Fitting a minibinder to an arsenite methyltransferase

This site on a bacterial arsenite methyltransferase poses a problem of mixed chemistry. Leucines, isoleucines and aromatic rings sit among acidic side chains and polar loops, so a binder has to cover greasy surface without burying charges that have no partner. The starting point was a 63-residue minibinder with two helices and a loop at each end.

Target sequence: MKTLEETIAQAMDCQDKSILPFLPYILQDFWEIGSSANSILKIVKAHTNNYSELNVLDLGCGKGAVSIKLSIELDCYCLGIDAIPEFIEIANKKAREEAITSRCKFISGDAREIIKTLNQFNLIILGSIGPVFGNYFQTMTILKKNLTKDGLIILDDGYFEDDQPYKHEFIIKKSMLLKQIEKAGMKLIKEYTETEINQNDAYEMQFNYLKQRCQELAVKYPEKKYLFDNYIEKQRAEYNNLENIITCATMVIQNQ

Starting binder: MFRSNNFSRALLRFELYQIALIINAEIQELKRMIKSGDVSEEEREEMEERIKFLKGFLDFMPI

In silico complex, binder last:
Amino acid sequence: MKTLEETIAQAMDCQDKSILPFLPYILQDFWEIGSSANSILKIVKAHTNNYSELNVLDLGCGKGAVSIKLSIELDCYCLGIDAIPEFIEIANKKAREEAITSRCKFISGDAREIIKTLNQFNLIILGSIGPVFGNYFQTMTILKKNLTKDGLIILDDGYFEDDQPYKHEFIIKKSMLLKQIEKAGMKLIKEYTETEINQNDAYEMQFNYLKQRCQELAVKYPEKKYLFDNYIEKQRAEYNNLENIITCATMVIQNQ
Amino acid sequence: MFRSNNFSRALLRFELYQIALIINAEIQELKRMIKSGDVSEEEREEMEERIKFLKGFLDFMPI
């Protein structure tokens, strides 16, 4: 029977659960490249106006970083929903500390049920949290009901370029993603991708940060050096054998 | 299974969120066991320390 730590280690592609206490230190530079509230803020500013009149729905909001940033910087209304109560507790605490609770609210629960009770928003944000509403056609069809006439959906997700031979349970090819969006009566109007950034340099830089953190730990804990060396080698093998390129994109989708 | 060592932003967030769901399930189970009152004081203290550890992991995650 696997323990929780062994389950987490397998999901994090770790060979030995003993590395788990060190992962926050090892991955600290990776944490900064996850979801970026600053990037979403820039995109929202580029595609909207009258910011204080924005009514934003943040689906899978986590600890509320995006909603809190938007509420502070744009003075807009944000409602964040997440299935994880601990995330919502942290988000609500932060909103209280920032004195924005009148316009930045967070709800814990099943987004599939909660959205049936909600009115419309001029901005819906959907991150990479899995196919909560089904495929992209089903998702767009559902969310369209909660979107104003000129409203936007910002989808922060990944797809395979059409020439990639890979299959995945959720991740699909770009052409199929676009087809599903269009079938729902919506259109991708702008895309912000990492492919316009030097992707090879980004991967090499990230690996070098990870390697450096592991080497620092190996010096501090010499009897655990094998854990850090094994982790470096596992990540090096994955980096060197990366054939599967997922294009990460923030997609601005509009009602047609 | 989705590869956890892919460095793309979307892939990393998706995998971290799946881990967060697993961690949350353990936290909620521990809380339920403590609330039931059918645990010793020593067991309660151990469970509370584990909850604190798991919450720290969730707090650290960039989600």

All structures here were computed, and the outcomes reflect predictions about the interface, with no affinity ever measured. A script chose the swaps and applied each set to the template, meaning the best design up to that point. Swaps always refer to binder residues.

Design 1. Asn6Gly/Ile19Thr improved predicted binding and became the template. In the first helix, Ile19 had rested on the target's Met12, whereas the smaller threonine packed against target Ile8 and Ala11 as the binder shifted. Loop position 6 only grazed the target before and after. Less bulk may have let the helix settle differently, though neither swap was tested alone.

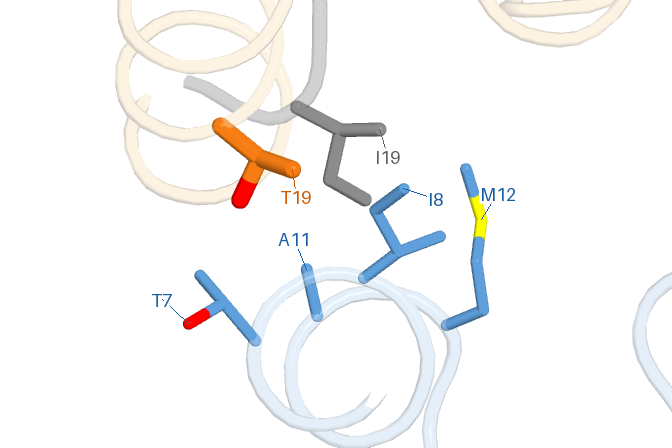
Ile19Thr near target Thr7, Ile8, Ala11 and Met12, with the old side chain gray, the new one orange and target residues blue. Dashes in these pictures mark polar contacts in a single prediction; some don't hold up in repeat predictions, and the text doesn't count them.

Design 2. With Arg50Gln/Leu54Phe, predicted binding was essentially unchanged, and the template stayed. In the second helix, Arg50 had formed a salt bridge with target Glu5, and Leu54 had packed on target Leu4. Neither replacement held a steady contact in the shifted pose, which suggests that those interactions were dispensable.

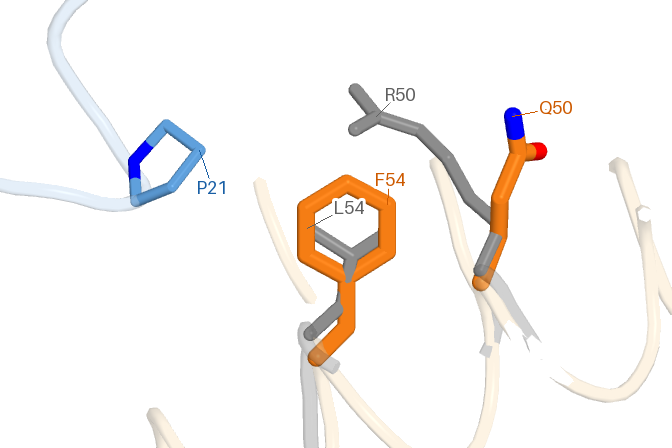
Leu54Phe and Arg50Gln near target Pro21, with the old binder overlaid on the new pose.

Design 3. Met1Phe/Leu58Asn sharply reduced predicted binding. Met1 had made backbone hydrogen bonds to target Asp13 and Gln235, while Leu58 had packed against target Glu86 and Phe87. The variant could not be placed reliably, so its contacts are unknown, but a polar amide is plausibly a poor substitute for leucine beside an aromatic ring.

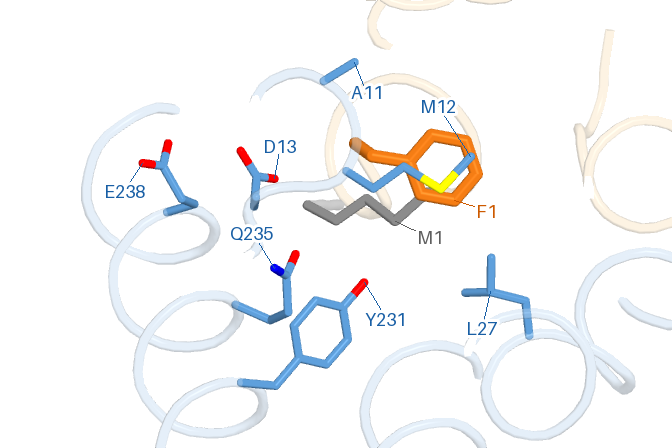
Met1Phe with target residues including Met12, Asp13 and Gln235.

Design 4. Leu16Ala/Asn24Glu caused a large drop in predicted binding and left no trustworthy pose. The first helix had used Leu16 to cover target Met12 and Asn24 to touch target Ile84. Alanine removes most of a greasy side chain, and glutamate could bring negative charge near the target's Glu86. Either might have done the damage.

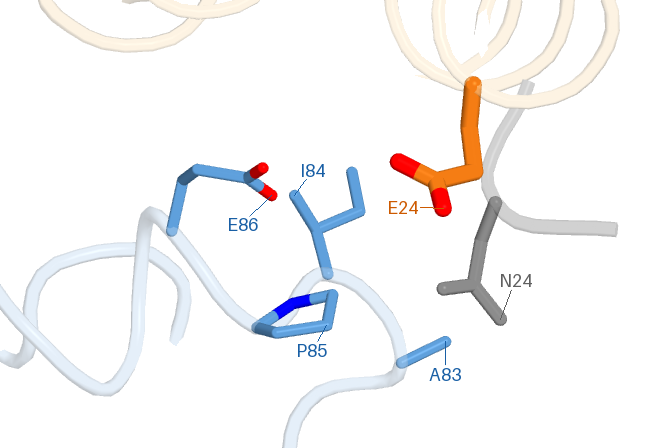
Asn24Glu beside target Ala83, Ile84, Pro85 and Glu86.

Design 5. Ala10Pro/Leu11Val/Leu12Lys/Phe60Ala improved predicted binding, and all four swaps were carried forward. Leu12 had lacked a steady partner, but lysine formed a salt bridge with target Asp13 and a hydrogen bond to the backbone of target Ala11. Proline, which fits well at the start of a helix, reached target Ile171 and Ile246, and Val11 met target His168. In the shifted pose, Ala60 kept only target Leu27 from phenylalanine's broad patch. The gains near the first helix may have outweighed that loss.

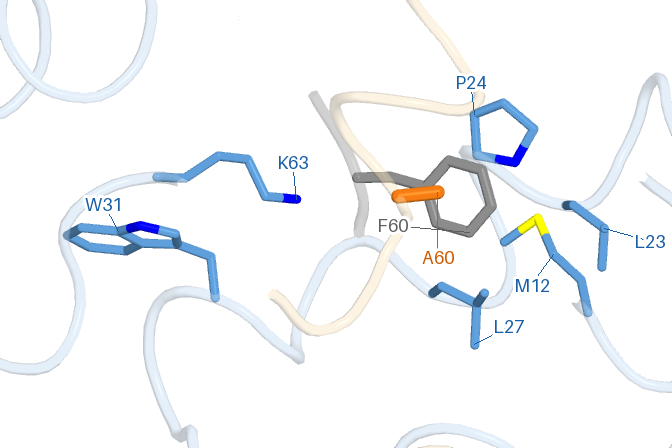
Phe60Ala facing target Met12, Leu23, Pro24, Leu27 and Trp31.

Design 6. Predicted binding was reduced by Pro10Asn/Ala60His. Asparagine hydrogen-bonded to target Ser128 but gave up proline's packing on target Ile171 and Ile246. Histidine extended beyond target Leu27 to Pro24 and Gln28. The binder moved, and its Ile63 lost a backbone hydrogen bond with target Lys63. The new polar contact apparently did not repay these losses.

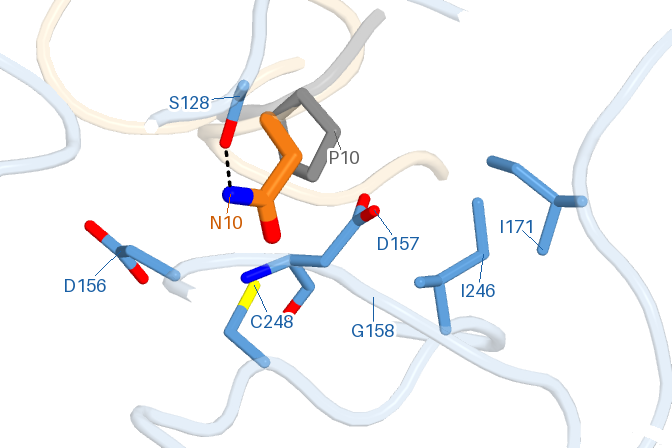
Pro10Asn among target Ser128, Asp157, Ile171, Ile246 and Cys248.

Design 7. Lys12Ile/Ala20Ile/Leu21Met/Arg50His reduced predicted binding severely, with no dependable placement of the binder. Isoleucine could not replace Lys12's salt bridge to target Asp13, and it may have been too bulky where Ala20 had met target Phe87. Leu21's packing on target Ile84 and Arg50's pairing with target Glu5 were also at stake, so the cause remained open.

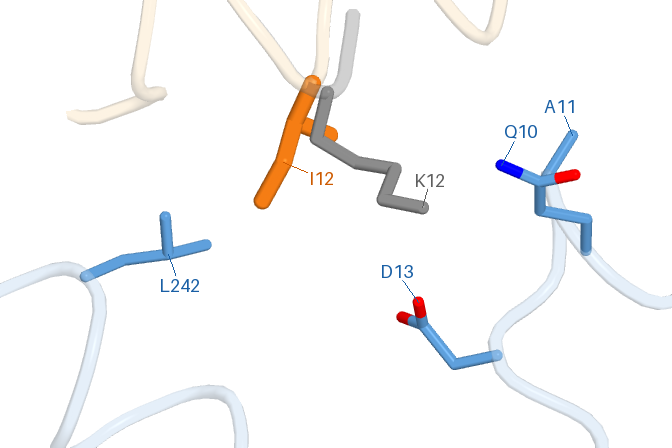
Lys12Ile near target Gln10, Ala11 and Asp13, with the variant overlaid on the earlier pose.

Design 8. Phe57Ile/Ile63Leu gave improved predicted binding and a new template. Ile57 retained the ring's contacts with target Ile8 and Leu20 but released Leu23. The binder's Ala60 picked up that leucine, and its Phe53 gained target Leu20 and Pro21, so a smaller side chain may have let its neighbors approach. Terminal Leu63 preserved the backbone bond to target Lys63 and the packing on target Phe87.

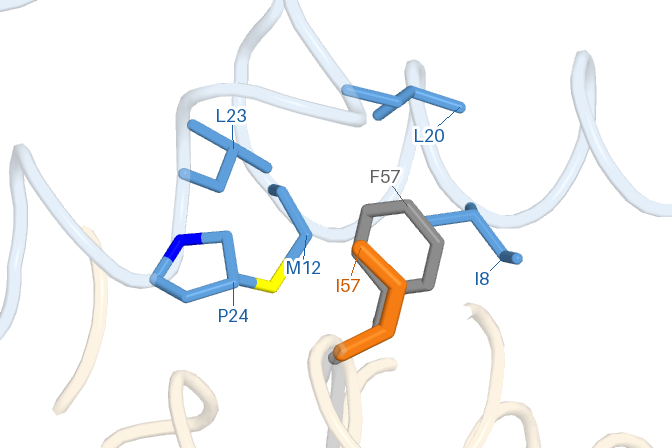
Phe57Ile against target Ile8, Met12, Leu20, Leu23 and Pro24.

Design 9. Val11Ser/Glu26Leu reduced predicted binding. Valine had packed on target His168 and Glu243, with a backbone hydrogen bond to the latter, whereas serine merely brushed the surface. Further along the helix, Leu26 made less contact with target Leu4 than glutamate had. Position 11 may need more nonpolar bulk than serine offers, although both swaps loosened the packing.

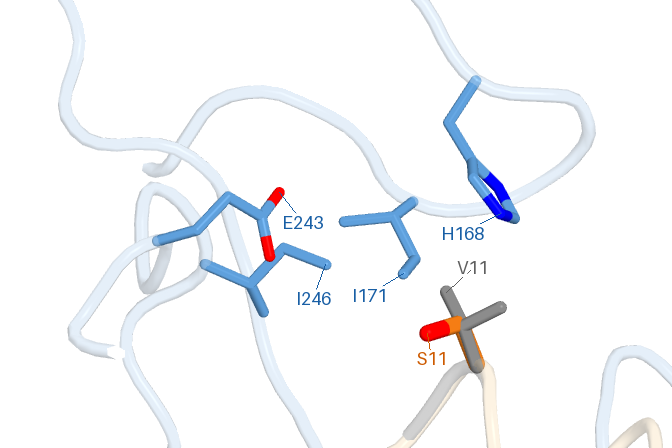
Val11Ser near target His168, Ile171, Glu243 and Ile246.

Design 10. Predicted binding fell steeply with Asn5Leu/Gly56Pro. Asn5, in the opening loop, had hydrogen-bonded to target Glu194, which a leucine side chain cannot do. Gly56 had only skimmed target Pro24, and proline there made no steady contact and might have distorted the second helix. As the binder shifted, its Arg9 also lost a salt bridge with target Glu194.

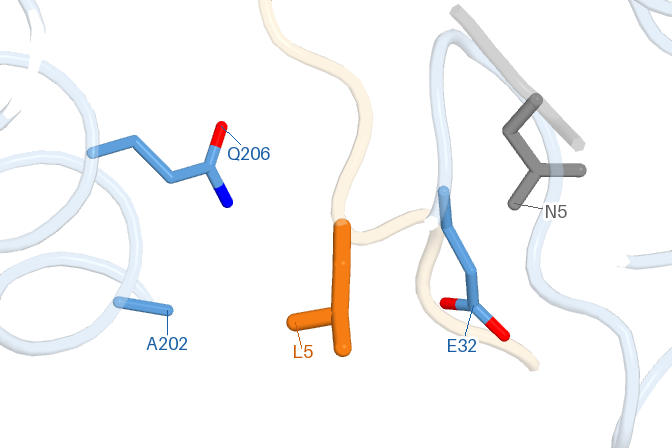
Asn5Leu near target Glu32, Ala202 and Gln206, with the old binder overlaid on the new pose.

Design 11. Arg3Phe/Phe7Met/Pro10Val/Lys31Gln left predicted binding about the same, so the template was retained. Phe3 packed on target Ile33, Tyr203 and Gln206, where arginine had hardly touched the surface. Val10 kept target Cys248 and traded Ile171 for Asp157. Met7 lost the packing on target Met12, and Gln31 lost the salt bridge to target Glu86. Gains and losses may have canceled in the shifted pose.

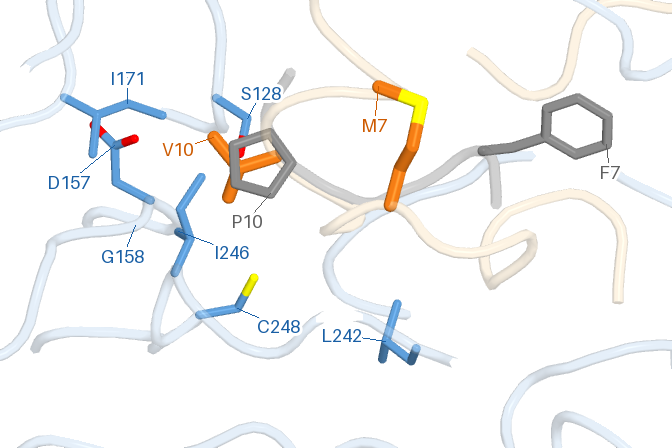
Pro10Val and Phe7Met with target residues including Asp157, Ile171, Ile246 and Cys248.

Design 12. Phe7Ala/Arg13Lys/Phe14Trp/Ile57Gly greatly reduced predicted binding. Gly57 abandoned target Ile8 and Leu20, and glycine also tends to destabilize helices. Ala7 moved from target Met12 to Glu194, while Lys13 and Trp14 stayed on target Ser128 and Phe170, respectively. The shifted pose broke Arg9's salt bridge and put binder Glu15 near the like charge of target Glu238. Stripping away two hydrophobic side chains was a plausible cause.

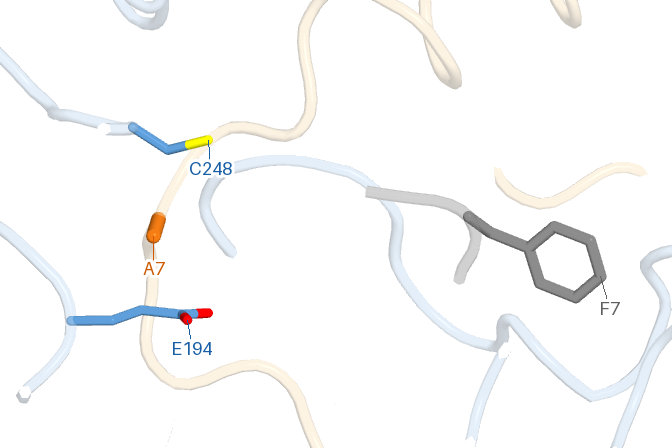
Phe7Ala near target Glu194 and Cys248, with the old binder overlaid on the new pose.

Design 13. Under Ile23Val/Asn24Glu, predicted binding was heavily reduced and no convincing pose emerged. Ile23 had packed on target Ile8, and Asn24 on target Ile84. Valine shortens the reach only modestly, while Asn24Glu had also accompanied the collapse in design 4. That cast suspicion on the added negative charge without isolating it.

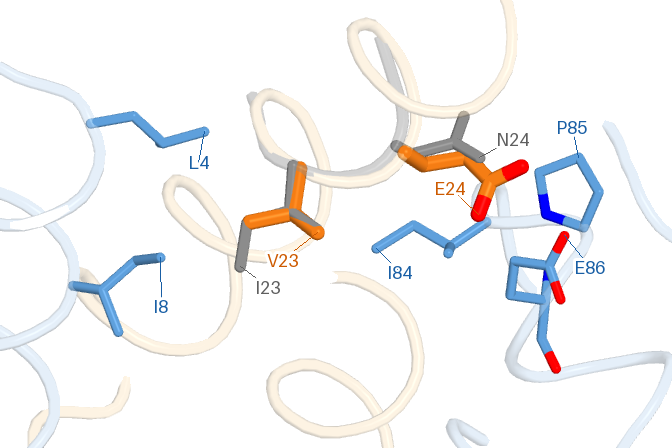
Asn24Glu and Ile23Val near target Ile8, Ile84 and Glu86, with the variant overlaid on the earlier pose.

Design 14. Arg3Leu/Val11Ile/Ile27Leu/Leu54Phe made no appreciable difference to predicted binding and was not adopted. Leu3 found target Phe30, Tyr203 and Phe207. Ile11 added target Leu242 and Ile246 to valine's contacts, and Phe54 settled on target Leu4 and Ile8. Position 27 lost its faint touch on target Glu86. The extra packing may have been offset by the loss of salt bridges from binder Arg50 and Lys55.

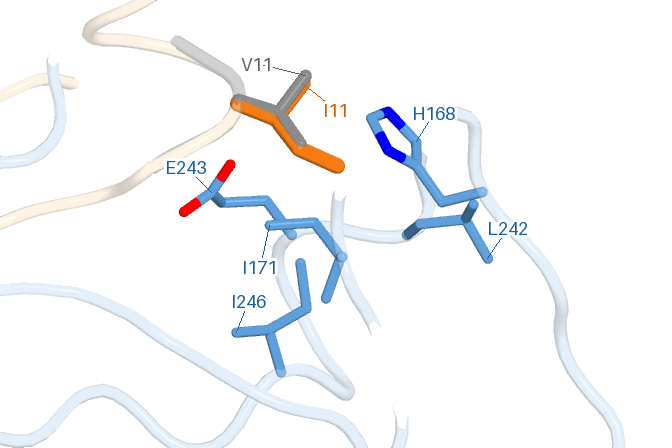
Val11Ile among target His168, Ile171, Leu242, Glu243 and Ile246.

Design 15. Predicted binding improved with Phe7Tyr/Ser8Asn/Phe14Trp/Asp59Arg, which became the template. Where Phe7 had packed on target Met12, tyrosine hydrogen-bonded to that residue's backbone, a job its hydroxyl makes possible. Binder Phe2 gained a backbone bond with target Gln235. Asn8 barely reached the target, Trp14 kept target Phe170 but lost Gly130, and Arg59 preserved aspartate's contacts with target Lys63 and Ile90. Better anchoring of the opening loop is one possible explanation.

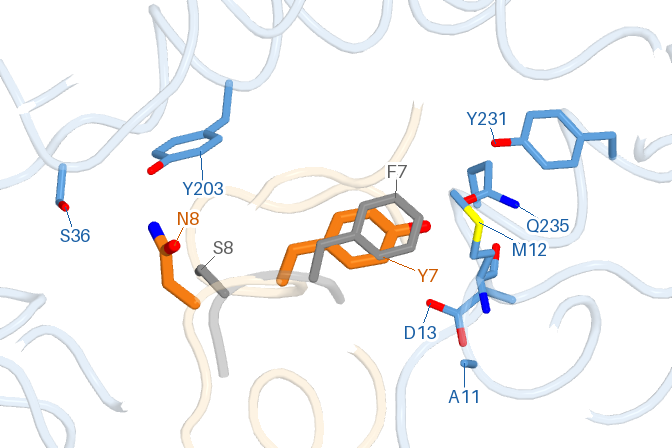
Phe7Tyr and Ser8Asn near target Met12, Ser36, Tyr203 and Gln235.

Design 16. Phe2Asn/Pro10Asn/Phe53Met/Leu58Asn reduced predicted binding by a wide margin and shifted the pose. Asn2 left phenylalanine's site among target Phe30, Gln206, Leu210 and Gln235, and Met53 largely withdrew from target Leu20 and Pro21. Asn10 and Asn58 formed hydrogen bonds, but the former lost target Ile171 and Ile246 and the latter lost target Phe87. As in design 6, polar contacts seemed a poor trade for nonpolar packing.

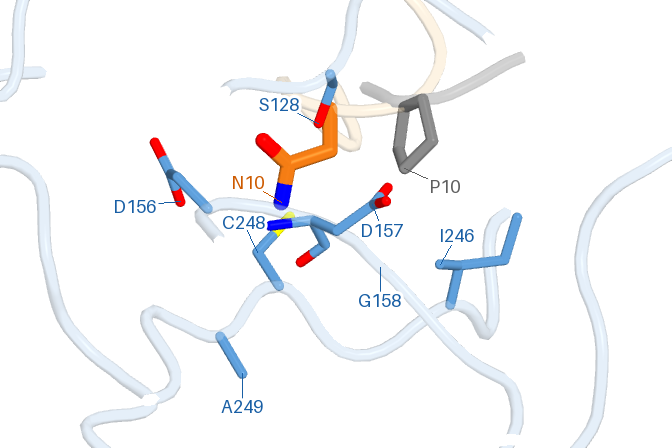
Pro10Asn beside target Ser128, Asp157, Ile246 and Cys248.

Design 17. A large reduction in predicted binding followed Arg3Glu/Thr19Ala/Ile23Phe/Arg50Phe. Glu3 left target Tyr239, and Ala19 kept target Ala11 but lost Thr7 and Ile8. Phe23 added target Met12 to its Ile8 contact, while Phe50 exchanged the salt bridge with target Glu5 for packing on Leu4. The binder moved, pulling its Phe2 off target Phe30 and Leu210, which may have compounded the local losses.

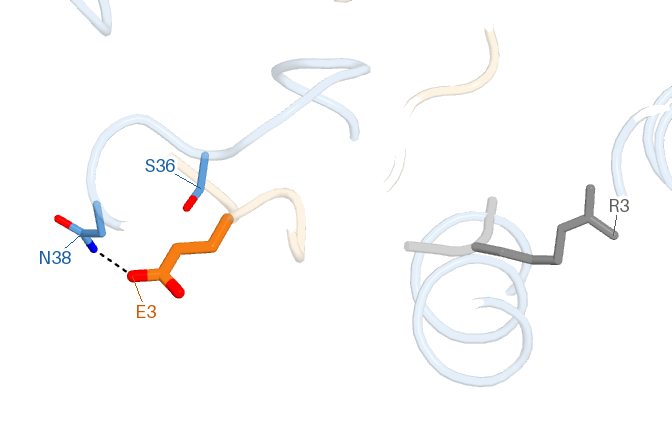
Arg3Glu near target Ser36 and Asn38, with the old binder overlaid on the new pose.

Design 18. Val11Ile/Ala20Val/Leu58Phe/Ala60Ile left predicted binding much reduced. Every larger side chain kept or extended its contacts: Ile11 added target Leu242 and Ile246, Val20 stayed on target Ile84 and Phe87, Phe58 added Ile84, and Ile60 added target Met12 and Pro24. However, binder Tyr17 lost its hydrogen bond to target Asp82, and binder Leu21 lost target Ile84. Crowding is a possibility, though the contacts did not fully explain so large a drop.

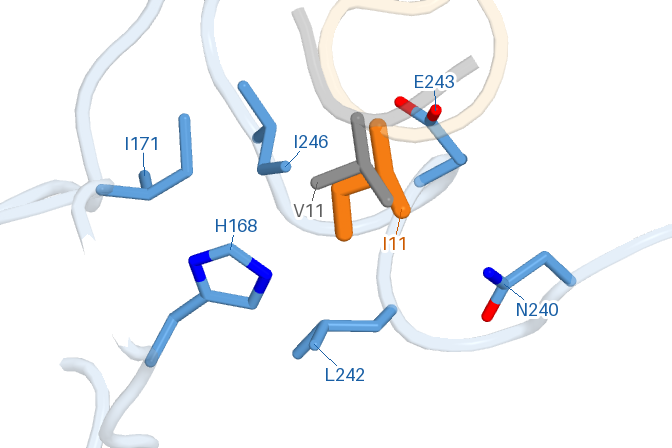
Val11Ile with target His168, Ile171, Leu242, Glu243 and Ile246.

The best overall was design 15, which combined its own swaps with those of designs 1, 5 and 8. Its interface was modeled with confidence, and its predicted binding was greatly improved over the start.

Final binder: MFRSNGYNRPVKRWELYQTALIINAEIQELKRMIKSGDVSEEEREEMEERIKFLKGILRAMPL

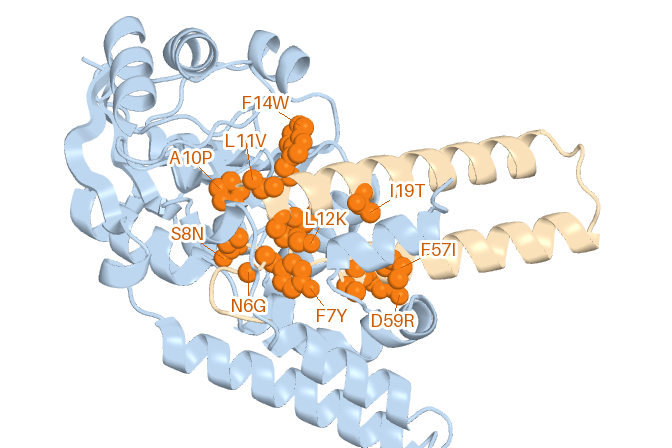
The final complex, with the target pale blue, the binder pale orange and side chains that differ from the start as orange spheres.

The predictions favor closely fitted nonpolar contacts supported by well-placed polar ones, although grouped swaps make each positional preference an inference. Near the binder's N-terminus, they favor an aromatic residue at 2 against target Phe30 and Leu210, and compact nonpolar residues at 10 and 11 against target Ile171, Ile246 and His168. The favored polar links run from binder Tyr7 to the target's Met12 backbone, Arg9 to target Glu194, Lys12 to target Asp13, and Tyr17 to target Asp82.

Along the helices, the predictions favor threonine at 19, hydrophobic residues at 23, 53 and 57 over the target's Ile8 and Leu20 patch, leucine at 58 against target Phe87, and small side chains at 20 and 60. Arg50's salt bridge appears optional. They argue against glutamate at 24, asparagine at 10 or 58, proline at 56, glycine at 57, and adding bulk at several already packed positions at once.